# Shaping a nanobody against an archaeal PHP domain

The nanobody covers a patch of helices, strands and loops on an archaeal PHP domain-containing protein, where hydrophobic side chains lie among charged ones.

Target sequence: MRARGLGAEIIVVHGETIVEPVIPGTNHVAVSCPEVDILAHPGLITVDDAELARENGVTLELSARKGHCLGNGHVAGVAREVGVPVVIDTDTHAPGDLLDYDMARRVGLGAGLDESEVEEALVKNPRKLLKGNGII

Starting nanobody: EVQLVESGGGLVQPGGSLRLSCAASGRPDTINIVGWFRQAPGQEREFVALIEWRDGSTDYSDSAKGRFTISRDNAKNTVYLQMNSLKPEDTGVYFCAATVMYNPSILYWGQGTQVTVSS

Folding the sequences together gives this model.
């Protein structure tokens, strides 16, 4: 498993989001690289690429960010079908105003996750990701 | 952003105890997971213990189980690591780290506090 020195970080690739031009094939390249931890907002990710993500330990992101969230239902559905873990990224620009947990929970529910899947995405999968990449 | 400051390290004899503190500031309301890590000279940083902020659940490395206890004080935004039955192999720099709810890709680190276990 990967070892990290001081300043260890989680490696993120920004996926083929629906609302911005992204180089075609970006999702595939990212999920082919086991050093990638998270493929963010992967839009209309294919089942084949989601399977490769699962095989290589790449986690998919459900996003609250404006526009990027439009793909959440597709990502959640493909992830459930394939068995690849998801995490939730909230778009919080209101510093200190809200507890981010309730926002992230609503994002997951809105994407079609049930309560157990939300708990996995918010609590278990971030911990599993840290363990899988050698940080914990 | 979250800032973390560790304290409580020092020199202790084998069999002794120490309590480390990790004080969080900036945006501590956003914290998801806090963990303790340690690094001996020439060694890779290794996980010691974690606590999940929302439900208080904990997890420990095999070397920490039974000897170390992680806990938190919500009023002070501080996480503690109670270390008992210390051994020379526990010597190292101890770091706390935190994840935040709004971005699972972010990991904040403290500067570290030295723990030395020797006669």

All structures and outcomes here are computed predictions, not laboratory measurements. Numbering runs sequentially along each chain, without an antibody scheme. Each mutant is made from, and compared with, the current lead, initially the starting nanobody.

## 1. R27H+L50G

Problem: Binder Arg27 in CDR1 grazes target Thr92, Ala94 and Pro95, while Leu50 in CDR2 rests against target Arg127. What do histidine and glycine do?

Solution: Predicted binding is weaker. Neither keeps a steady contact, and the binder shifts, losing its Trp109 hydrogen bond to target Ala8. Removing the leucine's packing may contribute.

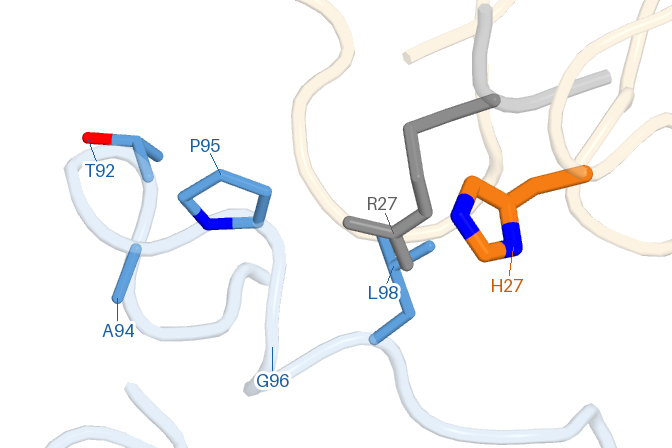
R27H near target Thr92, Ala94 and Pro95, with the old side chain gray, the new orange and target residues blue. Each close-up shows one of several predicted models, with close polar atoms joined by dashes; the text counts only contacts that most of the models share.

## 2. D29G+L50F+S57R

Problem: Binder Asp29 brushes target Gly96, while binder Leu50 packs against target Arg127 and binder Ser57 skims it. How does this mutant fare?

Solution: The modelled interface deteriorates sharply, leaving no reliable pose. Extra bulk and positive charge beside target Arg127 are possible causes.

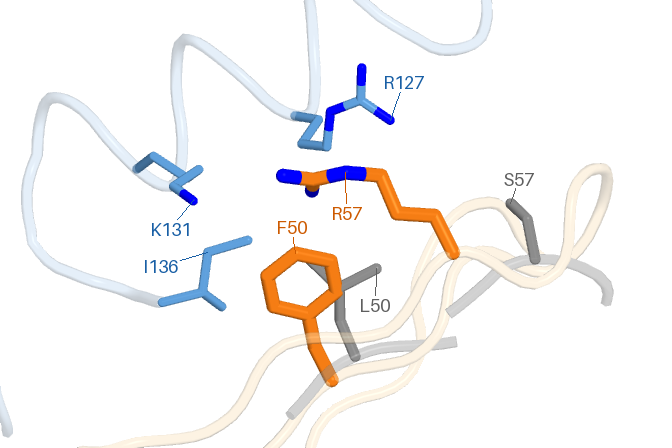
L50F+S57R with target Arg127, Lys131 and Ile136.

## 3. N32L+I106F

Problem: Binder Asn32 lightly touches target Leu122 and Pro126, and Ile106 in CDR3 grazes target Ile10. Do larger hydrophobic groups matter here?

Solution: Predicted binding is essentially unchanged, and the current lead stays. The leucine meets target Pro126, and the phenylalanine meets target Leu130, Ile135 and Ile136. However, binder Ile33 and Pro104 lose contacts as the pose moves, perhaps cancelling the gains.

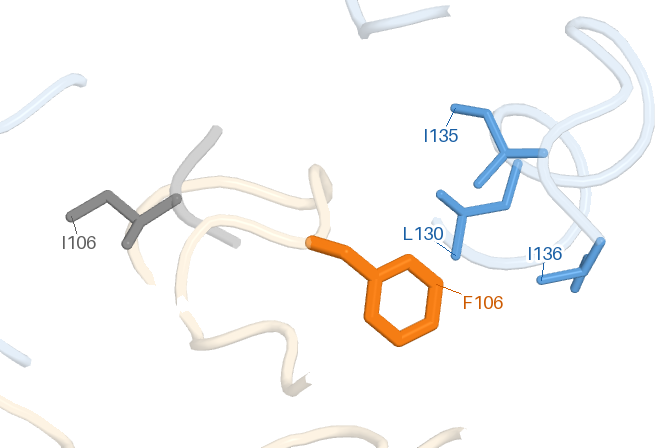
I106F with target Leu130, Ile135 and Ile136, the old binder overlaid on the new pose.

## 4. R27K+R54Y+P104Q

Problem: Binder Arg27 skims the target loop around Ala94, and binder Arg54 lies against target Tyr101. Pro104 in CDR3 sits on target strand residues Ile38, Val87, Ile88 and Asp89. What follows from replacing them?

Solution: This combination is predicted to diminish binding. The lysine reaches target Leu98, and the tyrosine stays on target Tyr101. Binder Gln104 gains a backbone hydrogen bond to target Asp89 but leaves the hydrophobic strand residues, probably a poor trade.

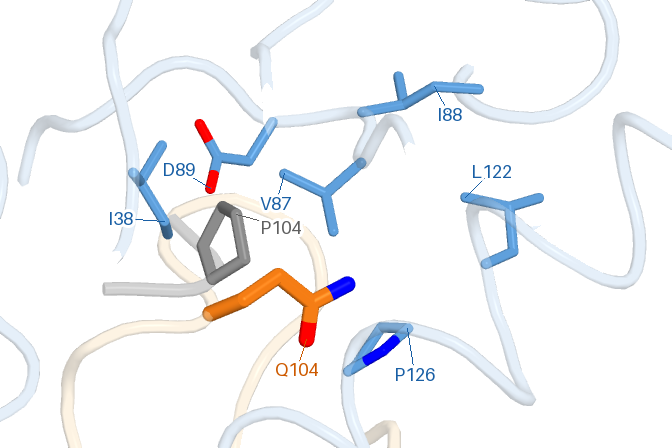
P104Q among target Ile38, Val87, Ile88 and Asp89.

## 5. R54I+S105I

Problem: Binder Arg54 contacts target Tyr101, and Ser105 in CDR3 just reaches target Ile10, Val12 and Ile38. What if both become isoleucine?

Solution: Predicted binding is far weaker, with no dependable placement. Despite its hydrophobic surroundings, binder position 105 may lack room for isoleucine, though losing the arginine could also matter.

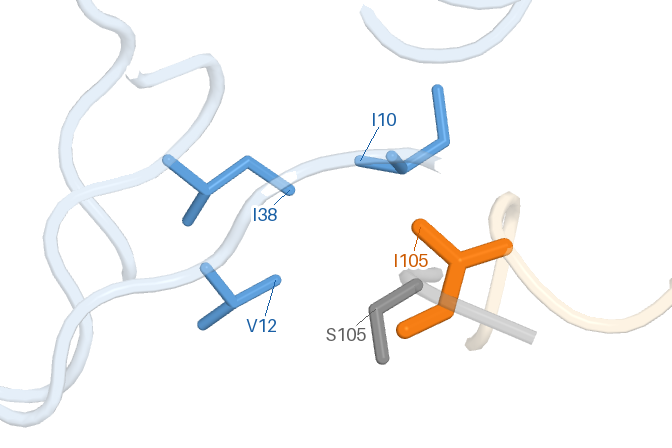
S105I beside target Ile10, Val12 and Ile38.

## 6. E52Y+M101N

Problem: Glu52 in CDR2 forms a salt bridge with target Arg127, and Met101 in CDR3 lies against target Asp100 and Tyr101. How do tyrosine and asparagine compare?

Solution: The modelled interface deteriorates. The tyrosine packs against target Val123 and Arg127, while the asparagine hydrogen-bonds to the backbone of target Leu99. These contacts apparently cannot replace the lost salt bridge and the lost backbone bond between binder Tyr102 and target Thr90.

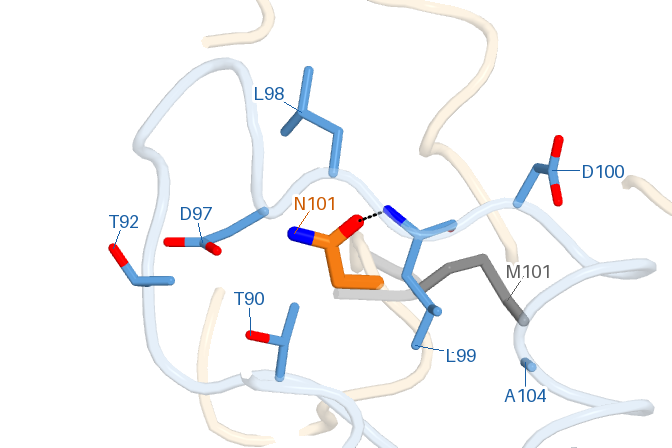
M101N with target Thr90, Leu99 and Asp100.

## 7. R27S+I33L+Y102W

Problem: Binder Arg27 brushes the target's Ala94 loop, and binder Ile33 leans on target Arg127. Tyr102 in CDR3 pairs backbones with target Thr90 and contacts target Thr92. What happens on substitution?

Solution: Predicted binding is weaker. The serine has no steady partner, the leucine only grazes target Leu130, and the tryptophan settles on target Leu99. Its larger ring may pull the backbone pairing apart.

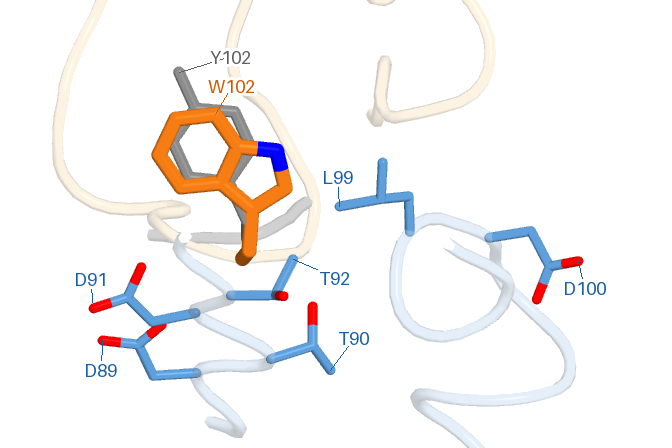
Y102W near target Thr90, Thr92 and Leu99.

## 8. D29E+D59E+S105L

Problem: Binder Asp29, Asp59 and Ser105 make glancing contact with target Gly96, Arg127 and the Ile10 patch, respectively. What does lengthening each side chain do?

Solution: It is predicted to diminish binding greatly, and no trustworthy pose emerges. Both acidic substitutions preserve charge, so crowding at binder position 105 is a plausible but unproven cause.

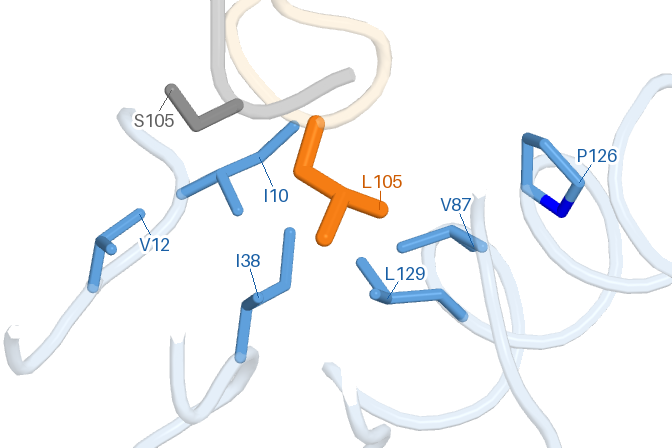
S105L with target Ile10, Val12 and Ile38, the mutant overlaid on the earlier pose.

## 9. L50R+R54S

Problem: In CDR2, Leu50 rests on target Arg127 and Arg54 on target Tyr101. What comes of moving the positive charge?

Solution: The modelled interface deteriorates severely, leaving placement uncertain. The new arginine may repel target Arg127, while serine offers target Tyr101 little packing surface.

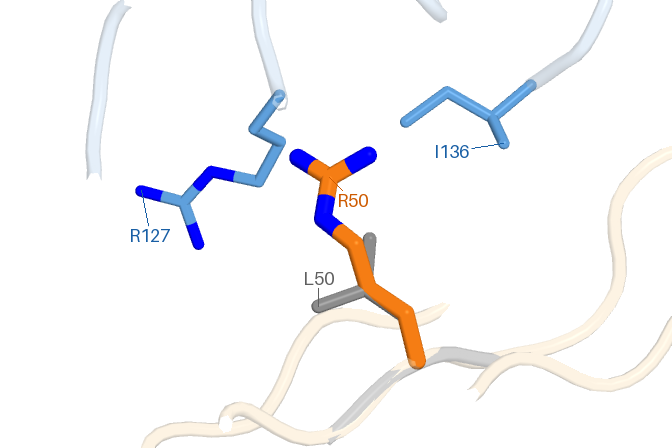
L50R with target Arg127 and Ile136, the mutant superimposed on the earlier pose.

## 10. D29T+T99F+P104N

Problem: Binder Asp29 and Thr99 graze target Gly96 and Leu130, respectively, while binder Pro104 covers the target strands. How does the interface respond?

Solution: Predicted binding is weaker. The threonine makes only faint contacts, the phenylalanine meets target Leu130 and Ile135, and the asparagine hydrogen-bonds to target His14, Glu61 and Asp89. Losing the proline's packing and binder Tyr102's backbone pairing probably outweighs these gains.

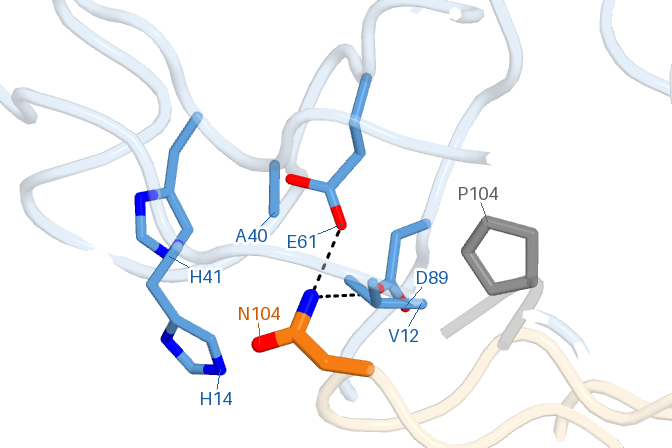
P104N with target His14, Glu61 and Asp89, the old binder overlaid on the new pose.

## 11. T30N+E52I

Problem: Thr30 in CDR1 skims target Asp100, and binder Glu52 pairs its charge with target Arg127. What do asparagine and isoleucine bring?

Solution: They are predicted to diminish binding steeply, with no reliable pose. Isoleucine cannot form the salt bridge, which may explain part of the decline.

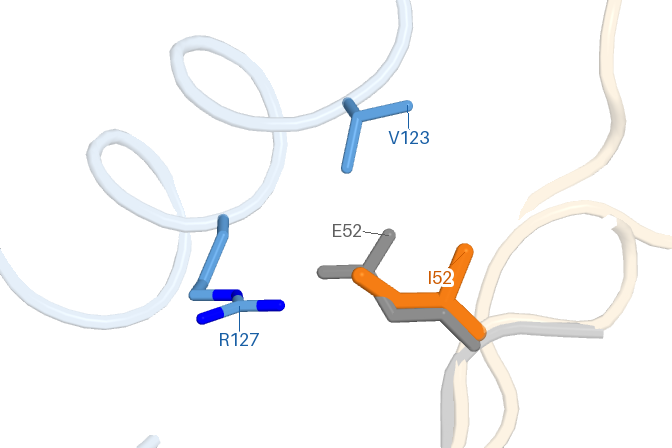
E52I beside target Val123 and Arg127.

## 12. T30I+S105T

Problem: Binder Thr30 brushes target Asp100, and binder Ser105 borders target Ile10, Val12 and Ile38. Does modest added bulk make a difference?

Solution: Predicted binding is much weaker, and the pose is uncertain. Even threonine may crowd binder position 105, or isoleucine may sit poorly beside the target's aspartate.

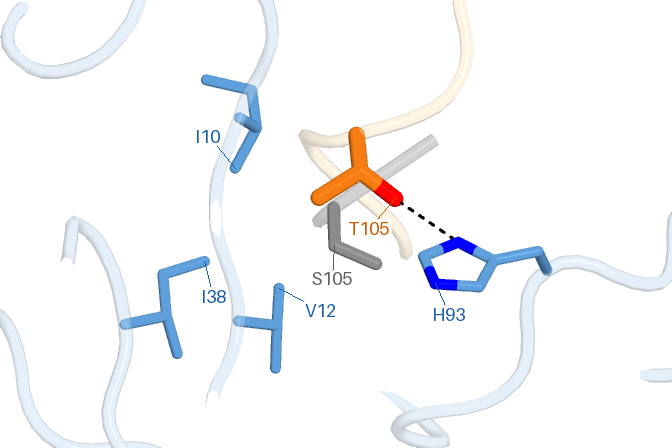
S105T near target Ile10, Val12 and Ile38.

## 13. I33L+L50I+D59F

Problem: Binder Ile33 and Leu50 pack against target Arg127, which binder Asp59 only grazes. What does reshaping this cluster do?

Solution: The modelled interface deteriorates. The isoleucine moves onto target Ile136, while the leucine and phenylalanine merely brush target Leu130 and Lys131, respectively. Leaving target Arg127 is the likely cost.

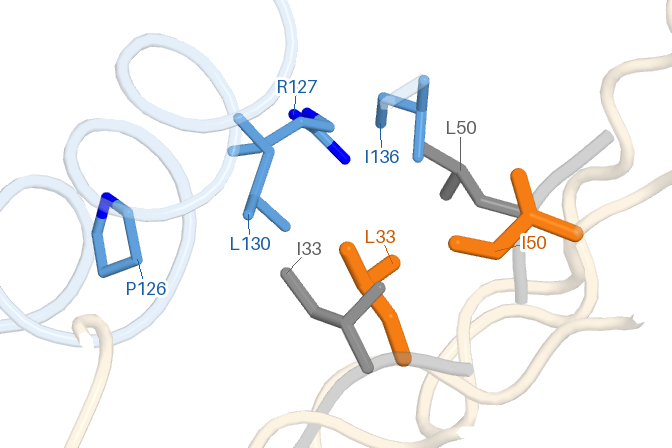
I33L+L50I with target Arg127, Leu130 and Ile136.

## 14. M101I+N103S

Problem: In CDR3, Met101 lies against target Asp100 and Tyr101, and Asn103 skims target Asp89. How do isoleucine and serine fare?

Solution: Predicted binding is stronger, and this mutant becomes the current lead. Both positions keep their partners, while binder Glu44, Thr99 and Trp109 gain packing against target Ile136, Leu130 and Ala8, respectively. The local contacts do not explain the gain, though the pair may seat the loop better.

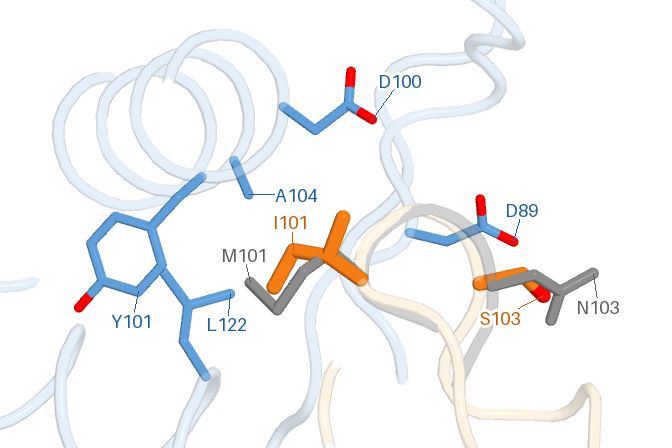
M101I+N103S with target Asp89, Asp100 and Tyr101.

## 15. E52D+D59G

Problem: In the current lead, Glu52 and Asp59 form salt bridges with target Arg127 and Lys131, respectively. What happens when both are trimmed?

Solution: The modelled interface deteriorates drastically, with no dependable pose. Aspartate may fall short of the arginine, and glycine leaves the lysine without its partner.

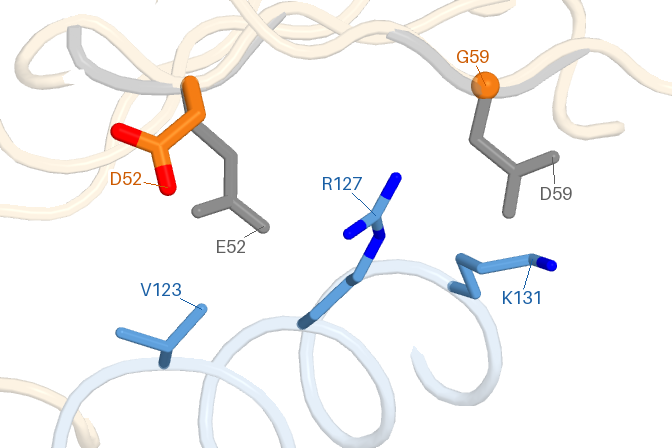
E52D+D59G with target Arg127 and Lys131, the mutant overlaid on the earlier pose.

## 16. D29S+T30S+W53L

Problem: Binder Asp29 now hydrogen-bonds to the backbone of target Gly96. Binder Thr30 and Trp53 graze target Asp100 and Asp97, respectively. What do smaller residues do?

Solution: They are predicted to boost binding, and this mutant becomes the current lead. Binder Ser30 hydrogen-bonds to target His93 and Asp100, while binder Ser29 and Leu53 have no steady contacts. The new bonds may help, as may removing a negative charge near target aspartates, but no substitution is tested alone.

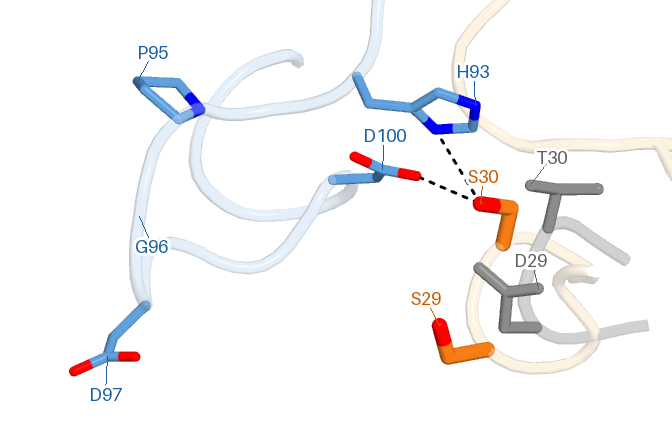
D29S+T30S with target His93, Gly96 and Asp100.

## What the predictions favor

The best design carries D29S+T30S+W53L+M101I+N103S, and its predicted binding is far stronger than the starting nanobody's.

Final sequence: EVQLVESGGGLVQPGGSLRLSCAASGRPSSINIVGWFRQAPGQEREFVALIELRDGSTDYSDSAKGRFTISRDNAKNTVYLQMNSLKPEDTGVYFCAATVIYSPSILYWGQGTQVTVSS

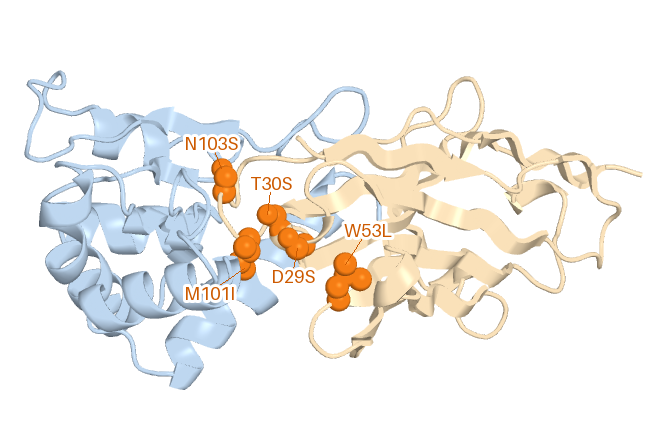
The final complex, with the target pale blue, the binder pale orange and substituted side chains as orange spheres.

Because every mutant combines substitutions, preferences at single positions are inferences. In CDR3, the predictions favor Ile101 against target Asp100 and Tyr101, Tyr102 pairing backbones with target Thr90 and Asp91, and Pro104 on the target's hydrophobic strands, flanked by small serines. In CDR1, they favor a small hydrogen-bonding residue at position 30.

Along the target helix bearing Arg127 and Lys131, they favor aliphatic packing from binder Ile33 and Leu50, together with acidic Glu52 and Asp59. In the final model, binder Asp59 keeps its salt bridge, whereas binder Glu52 packs against target Val123, so its length may matter alongside its charge.

The predictions argue against added bulk at binder positions 102 and 105, polar amides at 104, and new positive charge facing target Arg127. Extra contacts appear to offer little when they displace the helix packing or the CDR3 backbone pairing.